Biochemist: The target is a LuxR C-terminal-related transcriptional regulator from Armatimonas sp., with this sequence: MSEVTKFELMPCLKALLDCCIEKGTTDTHVLAESLSLSEETVDTYWKRIKATLGIQKRHEAVRLVREGRILSKYSAKPGGGVKAKAFRATKVSHFLGLAA

The starting binder is an antibody Fv, numbered sequentially along each chain: VH: EVQLQQSGAELVKPGASVKLSCTASGFTSNDDETHWVKQRPEQGLEWIGRILTNLGETKYDPKFQGKATITADTSSNAAYLQLSSLTSEDTAVYFCARPGRYYYYWGQGTLVTVSS VL: DIVLTQSPASLAVSLGQRATISCRASESPDDEDPIYLHWYQQKPGQPPKLLIYRVSNLESGIPTRFSGSGSRTDFTLTINPVEADDVATYYCQQSLDGVMAFGGGTKLEIK

Backbone model:
């Protein structure tokens, strides 16, 4: 039935990956500037993404986002003011021509 | 102007607990990360641990497991260090530090004196 | 975890001379990863004050007589010329994955 593994990432990690798609890069400096984060924090986020997804390269995570396989957690704690949303697989294959 | 304001000095008895605070202002970054560092009189800097609220993660140096508890309140831009079962070895200045774009900003330090 | 070994533990230097402080890391990041190694000055009763960030970048307001260099696992803080105001303890600090490591410190004195 389910052919495709879905992953859940903390909102800050998902935001990093979405920024990669928007900016067309995985470069630490560009991402840090765009998200108003320190470069150390961006590199820490990448290590967490790689560990959670079981991957070795940044572009593999971006590919998973394009395939609709990355879902965002809505709250790091119960009642944290962010409502949980139902996770759903979506068809995003119509976003063609993107790098990697 | 970026500032980290720490709570005032503490004089406490052995066996008690203490909770120190660190309040951030003027930070424009979305990092929500606070480190705590211990410095005993005339000694070096020891990392206690840190909290990464955006990841829901807290990590401690093994020496401070069970001694220190780090928490944060994002709505007030504050982080806290609780020290339990105090002994004379806990007499020190405790600093908080928080990342800016390229390096950390530091609080002014809080002196904790454990007196029998 | 990264361990930083700082040397010497204390250093006495004449005014106007060169002071050199070494920091050695127990491991190095991959060649393509940034090195978040910083140098701090600390005077009694004060928090650490940043001098140099990311190996060799001079912080705003710090005199150019302070400089940092190094690569991989070997790093150096140089003070040239040493002035009376430089009497302090100096620390290297490196961060990886949100963990801070500190060198043991170097007390600088004027002889």
């Amino acid at each position: 039935m389910s052919e495709v593994t879905k992953f859940e990432l903390m909102p800050c990690l998902k935001a990093l990956l979405d920024c990669c798609i928007e900016k067309g890069t995985t470069d630490t400096h560009v991402l840090a500037e765009s998200l108003s984060l320190s470069e150390e924090t961006v590199d820490t986020y990448w290590k967490r993404i790689k560990a959670t997804l079981g991957i070795q390269k940044r572009h593999e995570a971006v590919r998973l986002v394009r395939e609709g396989r990355i879902l965002s957690k809505y709250s790091a704690k119960p009642g944290g003011g962010v409502k949980a949303k139902a996770f759903r697989a979506t068809k995003v294959s119509h976003f063609l021509g993107l790098a990697a | 102007e970026v500032q980290l304001q720490q709570s005032g000095a503490e004089l406490v008895k052995p066996g008690a607990s203490v909770k120190l605070s660190c309040t951030a202002s003027g930070f424009t970054s979305n990092d929500d990360e606070t480190h705590w560092v211990k410095q005993r009189p005339e000694q070096g800097l020891e990392w206690i641990g840190r909290i990464l609220t955006n990841l829901g993660e807290t990590k401690y140096d093994p020496k401070f497991q069970g001694k220190a508890t780090i928490t944060a309140d994002t709505s007030s831009n504050a982080a806290y260090l609780q020290l339990s079962s105090l002994t004379s070895e806990d007499t020190a200045v405790y600093f908080c530090a928080r990342p800016g774009r390229y390096y950390y900003y530091w609080g002014q330090g809080t002196l904790v004196t454990v007196s029998s | 975890d990264i361990v930083l070994t700082q040397s010497p533990a204390s250093l006495a230097v004449s005014l106007g001379q060169r002071a050199t402080i070494s920091c050695r890391a127990s491991e190095s990041p991959d060649d393509e990863d940034p090195i978040y190694l910083h140098w701090y000055q600390q005077k009694p009763g004060q928090p650490p004050k940043l001098l140099i960030y990311r190996v060799s970048n001079l912080e705003s307001g710090i005199p150019t007589r302070f400089s940092g260099s190094g690569s991989r696992t070997d790093f150096t803080l140089t003070i040239n010329p040493v002035e009376a105001d430089d009497v302090a303890t100096y620390y290297c600090q490196q961060s990886l994955d949100g963990v801070m490591a500190f060198g043991g410190g170097t007390k600088l004195e004027i002889k």

Where do they meet?

Structural biologist: Every structure and outcome here is predicted, with no binding measurements behind it. VH N30 and VH D31 hydrogen-bond along the target's L35 to T41 stretch, while VH L55 rests against target M10, C12, L13 and Y45. VH Y104, VL Y36 and VL R54 face the target's acidic patch of E39, E40 and D43. VH E57 and VL D97 pair with target R48.

Biochemist: What does VL Y36R, in CDR-L1, do?

Structural biologist: Predicted affinity is essentially unchanged. Tyrosine's hydrogen bonds to target D43 and the E39 backbone give way to salt bridges with both residues. The exchange appears even, and the starting design remains the current lead.

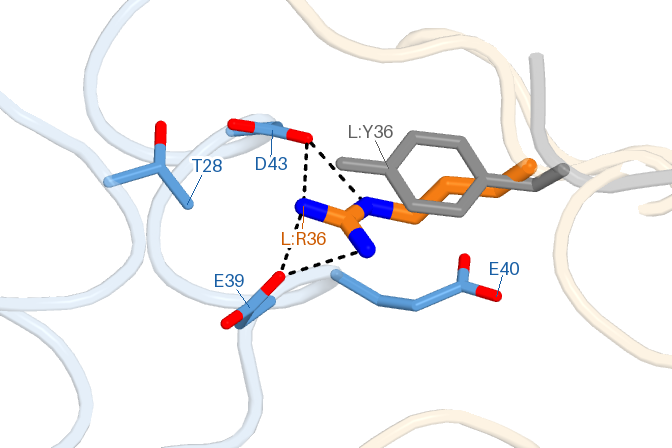
VL Y36R, with the old side chain gray, the new one orange, and target T28, E39, E40 and D43 blue. The close-ups each come from a single predicted structure, whose polar contacts are dashed; the text follows the consensus of the predictions, so the two can differ.

Biochemist: And VH Y104W/VL R54G?

Structural biologist: This candidate comes out level in the prediction and is not kept. In CDR-H3, tryptophan packs against and hydrogen-bonds to target E40, as tyrosine does. Glycine removes the CDR-L2 salt bridge to target E39, so that bridge may be dispensable, or its loss offset.

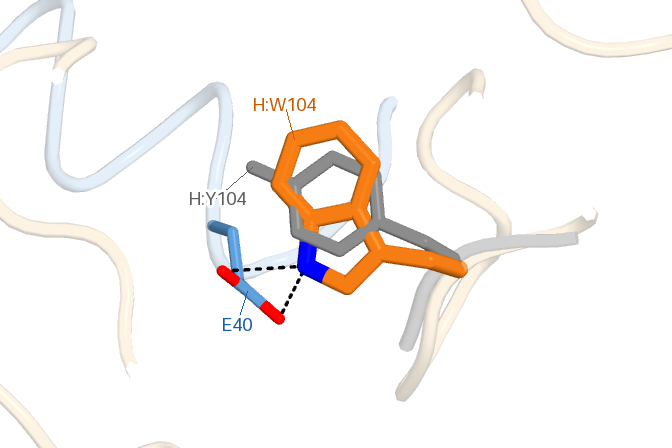
VH Y104W beside target E40.

Biochemist: What about VH T58I, in CDR-H2?

Structural biologist: It is predicted to boost binding and becomes the current lead. Neither side chain holds a steady contact with the target. The binder repositions, but the contacts don't explain the gain.

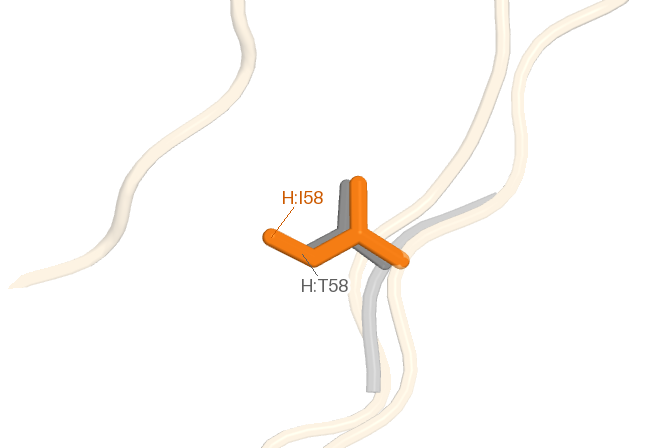
VH T58I, with no target residue near enough to draw.

Biochemist: And VH G56E, in the same loop?

Structural biologist: Predicted affinity increases, so the edit is carried forward. Glycine only grazes target M10 and K77, whereas glutamate lies against M10 and Y74 and hydrogen-bonds to Y74. Its length probably lets it reach surface that glycine cannot.

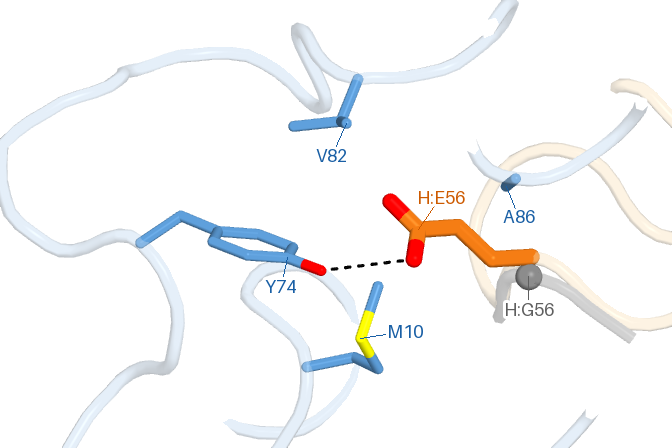
VH G56E with target M10, Y74, V82 and A86.

Biochemist: How does VL P34H, in CDR-L1, fare?

Structural biologist: It comes out far behind in the prediction. Like proline, histidine only brushes the target, but the binder moves. CDR-L1 gains contacts with target K50 and Q56, while VH loses contacts with target E39 and T41, apparently a poor trade.

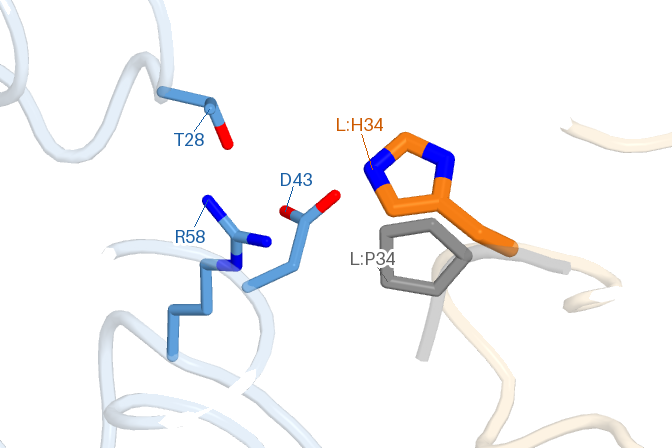
VL P34H near target T28, D43 and R58.

Biochemist: What happens with VH R101H, in CDR-H3?

Structural biologist: Predicted affinity holds steady, and the current lead stays. Arginine's salt bridge and backbone hydrogen bond to target E39 dwindle to a passing touch, suggesting that neither is essential.

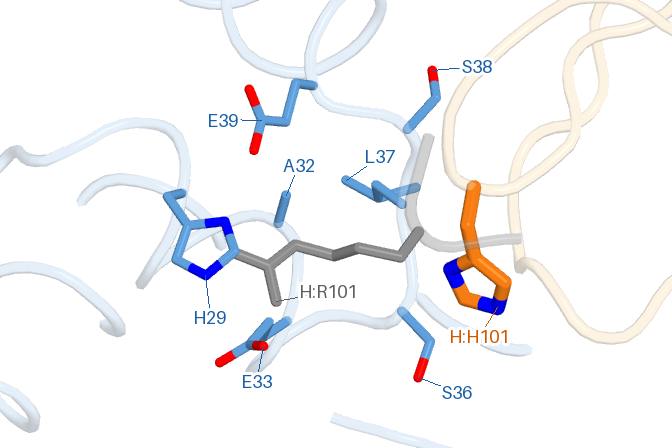
VH R101H with target L37, S38, E39 and their neighbours.

Biochemist: And VH K59V/VL S95R?

Structural biologist: The pair is predicted to diminish binding. VH position 59 has no stable contact either way. In CDR-L3, serine's hydrogen bond to target E40 is replaced by arginine's bonds to the E40 backbone and T44. The bulkier residue may displace the binder, though neither edit is tested alone.

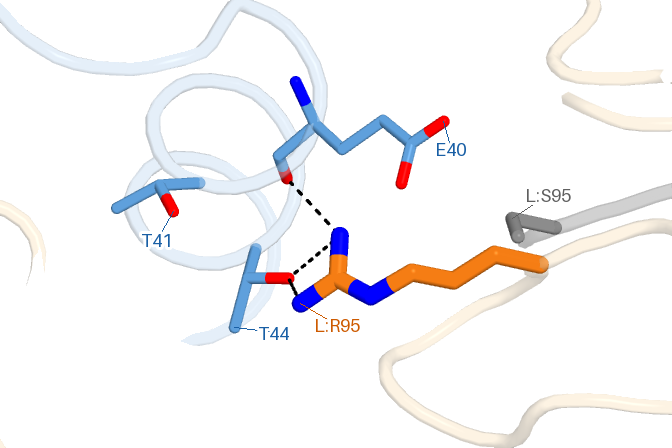
VL S95R with target E40, T41 and T44.

Biochemist: What does VH S29D, in CDR-H1, do?

Structural biologist: Predicted affinity decreases. Both residues merely skim target S36, but the binder shifts and VL G98 loses its backbone hydrogen bond to target T44. Any cause looks indirect.

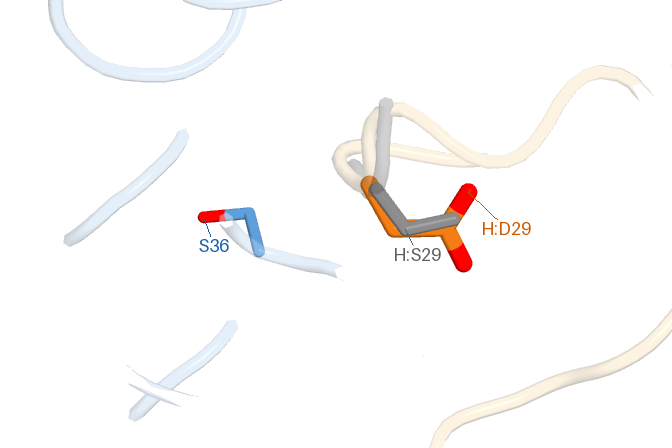
VH S29D beside target S36.

Biochemist: And VH L55N, in CDR-H2?

Structural biologist: It is predicted to diminish binding sharply, and the binder can no longer be placed reliably. Leucine nestles against target M10, C12, L13 and Y45. Asparagine is similar in size but polar, so it probably suits that hydrophobic patch poorly.

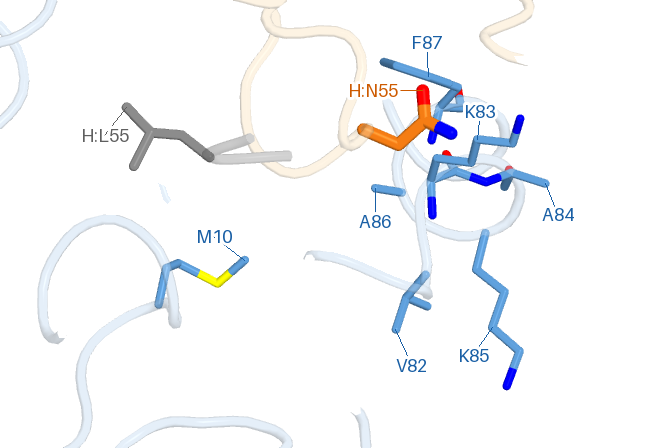
VH L55N laid onto the earlier pose, with target M10 and V82 through F87.

Biochemist: How about VH P99V/G100K, in CDR-H3?

Structural biologist: That candidate falls far behind in the prediction. Both positions stay in glancing contact near target S38, while VH D31 and VH E33 lose contacts with target T41, and VL G98 loses its bond to target T44. Added bulk or an altered loop shape may be responsible.

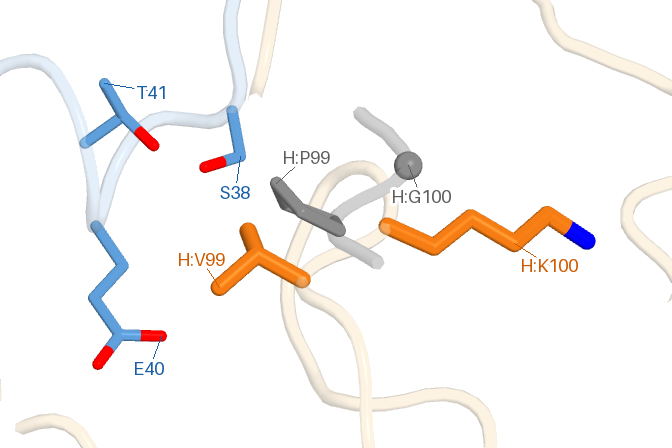
VH P99V/G100K with target S38, E40 and T41.

Biochemist: And VH E33V/VL L96D?

Structural biologist: It comes out ahead in the prediction and becomes the current lead. Valine gives up a CDR-H1 hydrogen bond to target T41. In CDR-L3, aspartate forms a salt bridge with target K47, where leucine only packs. Charge pairing is a plausible reason, but the edits cannot be credited separately.

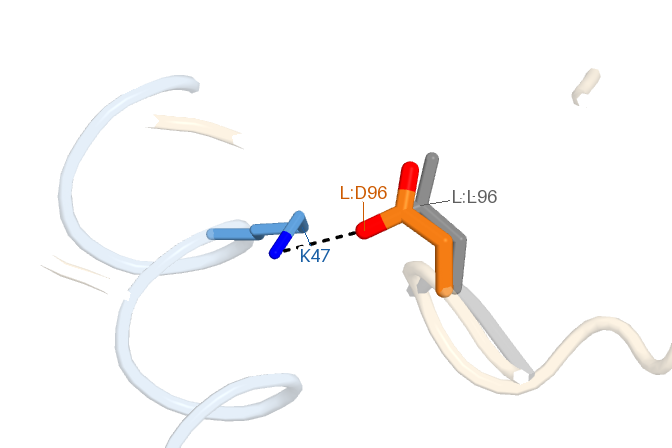
VL L96D beside target K47.

Biochemist: What about VH P99S?

Structural biologist: Predicted affinity hardly moves, so proline stays. Serine is likewise at the fringe of target S38. Elsewhere, VH gains packing against target S36, T44 and Y45 but loses some against M10, C12 and R48, which may balance out.

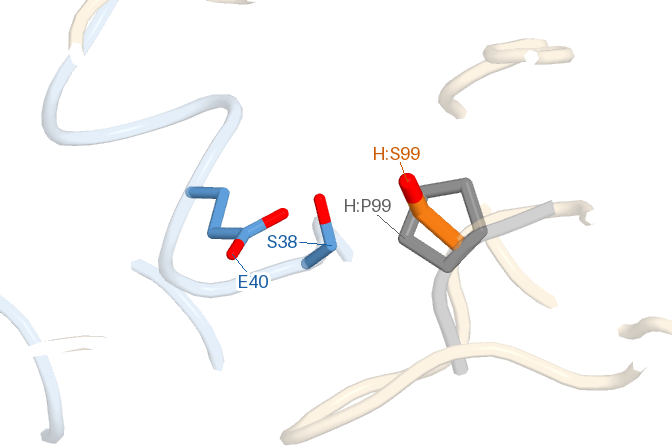
VH P99S with target S38 and E40.

Biochemist: And VH R101H on this current lead?

Structural biologist: Again it is level in the prediction and is not kept. Here both residues hydrogen-bond to target E39 backbone to backbone, which requires no particular side chain.

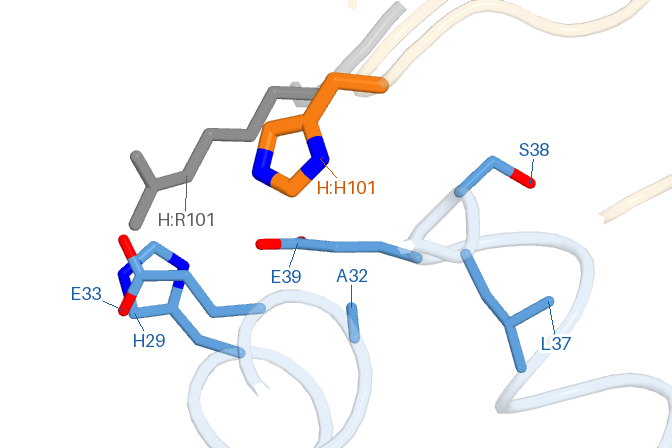
VH R101H with target L37, S38, E39 and their neighbours.

Biochemist: How does VL P34H fare in this background?

Structural biologist: This time predicted affinity is about the same, and the current lead stands. Where proline makes only faint contact, histidine leans on target T28 and its backbone hydrogen-bonds to target D43. The earlier penalty seems to depend on the surrounding sequence.

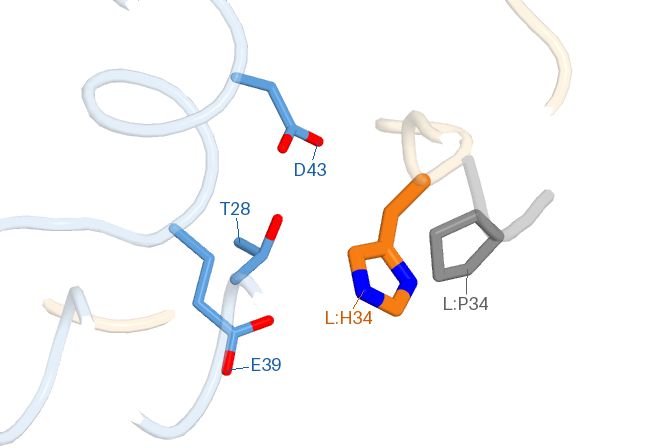
VL P34H with target T28, E39 and D43.

Biochemist: And VH L55F/P99S?

Structural biologist: Predicted affinity decreases. Phenylalanine keeps target M10, C12 and L13 but exchanges Y45 for R48, while serine hydrogen-bonds to target E40. Since VH P99S alone is neutral, the larger ring is the likelier culprit.

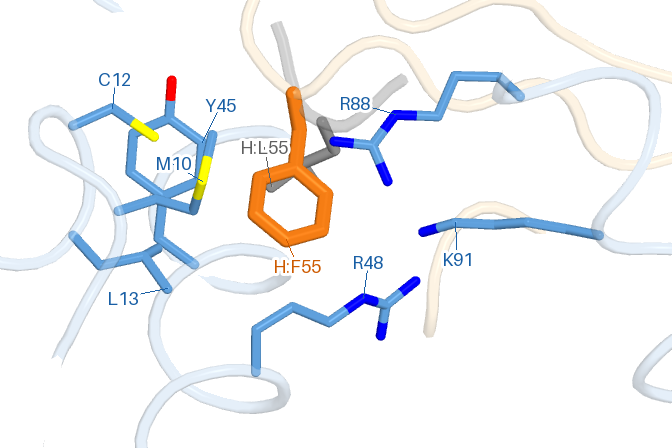
VH L55F with target residues including M10, C12, L13, Y45 and R48.

Biochemist: What about VH L55Y/VL R54Q?

Structural biologist: It comes out behind in the prediction. Tyrosine also trades target Y45 for R48, and glutamine turns the salt bridge with target E39 into a hydrogen bond. Either edit could contribute, though the pattern suggests that rings fit this patch less well than leucine.

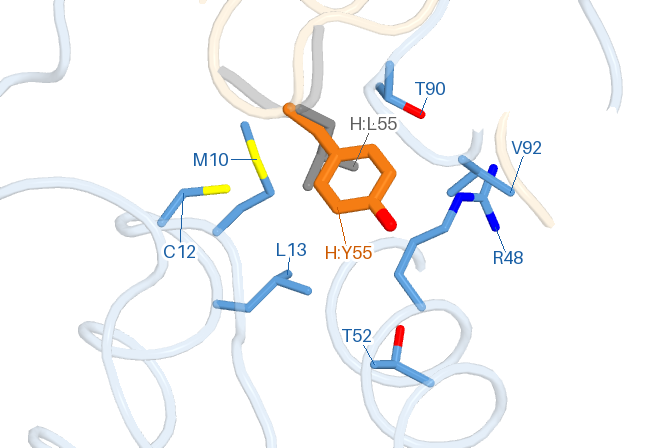
VH L55Y with target residues including M10, C12, L13 and R48.

Biochemist: And VH G100S?

Structural biologist: No real change in binding is predicted, and glycine stays. Both residues just skirt target S38, so a small side chain seems tolerated without adding anything.

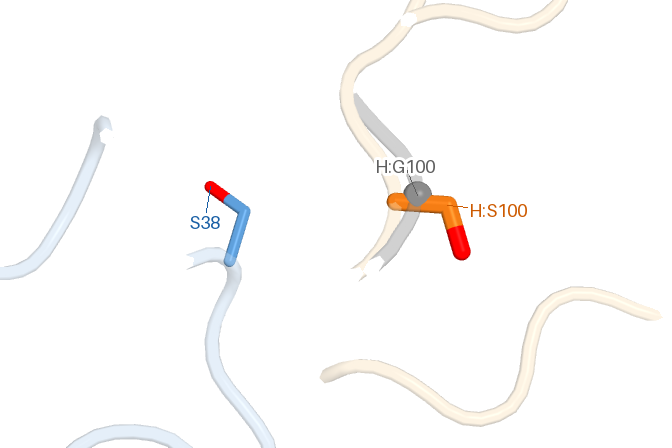
VH G100S beside target S38.

Biochemist: What does VH D32N/VL D30S do?

Structural biologist: It is predicted to boost binding and becomes the current lead. VH position 32, in CDR-H1, has no lasting target contact before or after. In CDR-L1, serine drops a salt bridge to target K50, and VL contacts with target D43, T44 and R58 also go. These losses don't explain the gain.

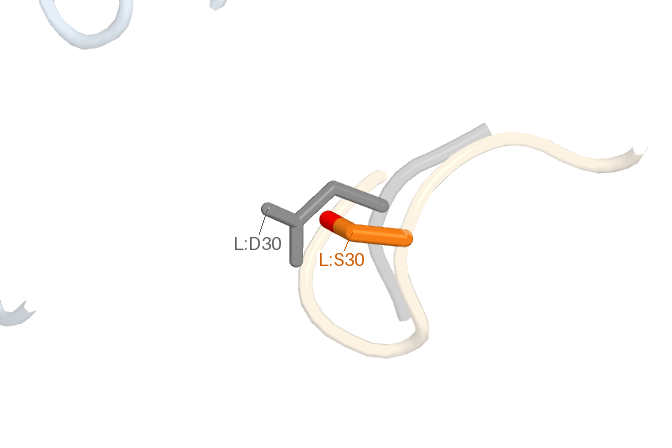
VL D30S, with no target residue near enough to draw.

Biochemist: Which design is best overall?

Structural biologist: The one carrying VH D32N/E33V/G56E/T58I and VL D30S/L96D. It comes out far ahead of the start in the prediction, with a confidently modelled interface: VH: EVQLQQSGAELVKPGASVKLSCTASGFTSNDNVTHWVKQRPEQGLEWIGRILTNLEEIKYDPKFQGKATITADTSSNAAYLQLSSLTSEDTAVYFCARPGRYYYYWGQGTLVTVSS VL: DIVLTQSPASLAVSLGQRATISCRASESPSDEDPIYLHWYQQKPGQPPKLLIYRVSNLESGIPTRFSGSGSRTDFTLTINPVEADDVATYYCQQSDDGVMAFGGGTKLEIK

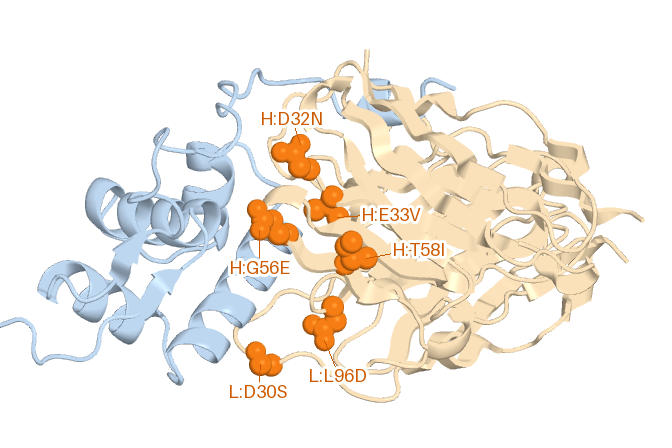
The whole final complex, with the target pale blue, the binder pale orange and side chains that differ from the start as orange spheres.

Biochemist: So what does this target want from a binder?

Structural biologist: The predictions favor a medium-sized aliphatic residue, leucine, at VH 55 against target M10, C12, L13 and Y45, with the long side chain of VH E56 reaching target Y74. They favor acids facing target K47 and R48, supplied by VL D96, VL D97 and VH E57.

The preferred design also retains polar VH N30 and VH D31 along the target's L35 to T41 stretch, and hydrogen-bond donors at VH Y104, VL Y36 and VL S95 around target E40. Individual salt bridges to target E39 appear negotiable. VH I58 and the VH N32/VL S30 pair are favored without steady target contact.

The predictions argue against asparagine or aromatic rings at VH 55 and aspartate at VH 29. More tentatively, because those edits come in pairs, they disfavor long basic side chains at VH 100 and VL 95.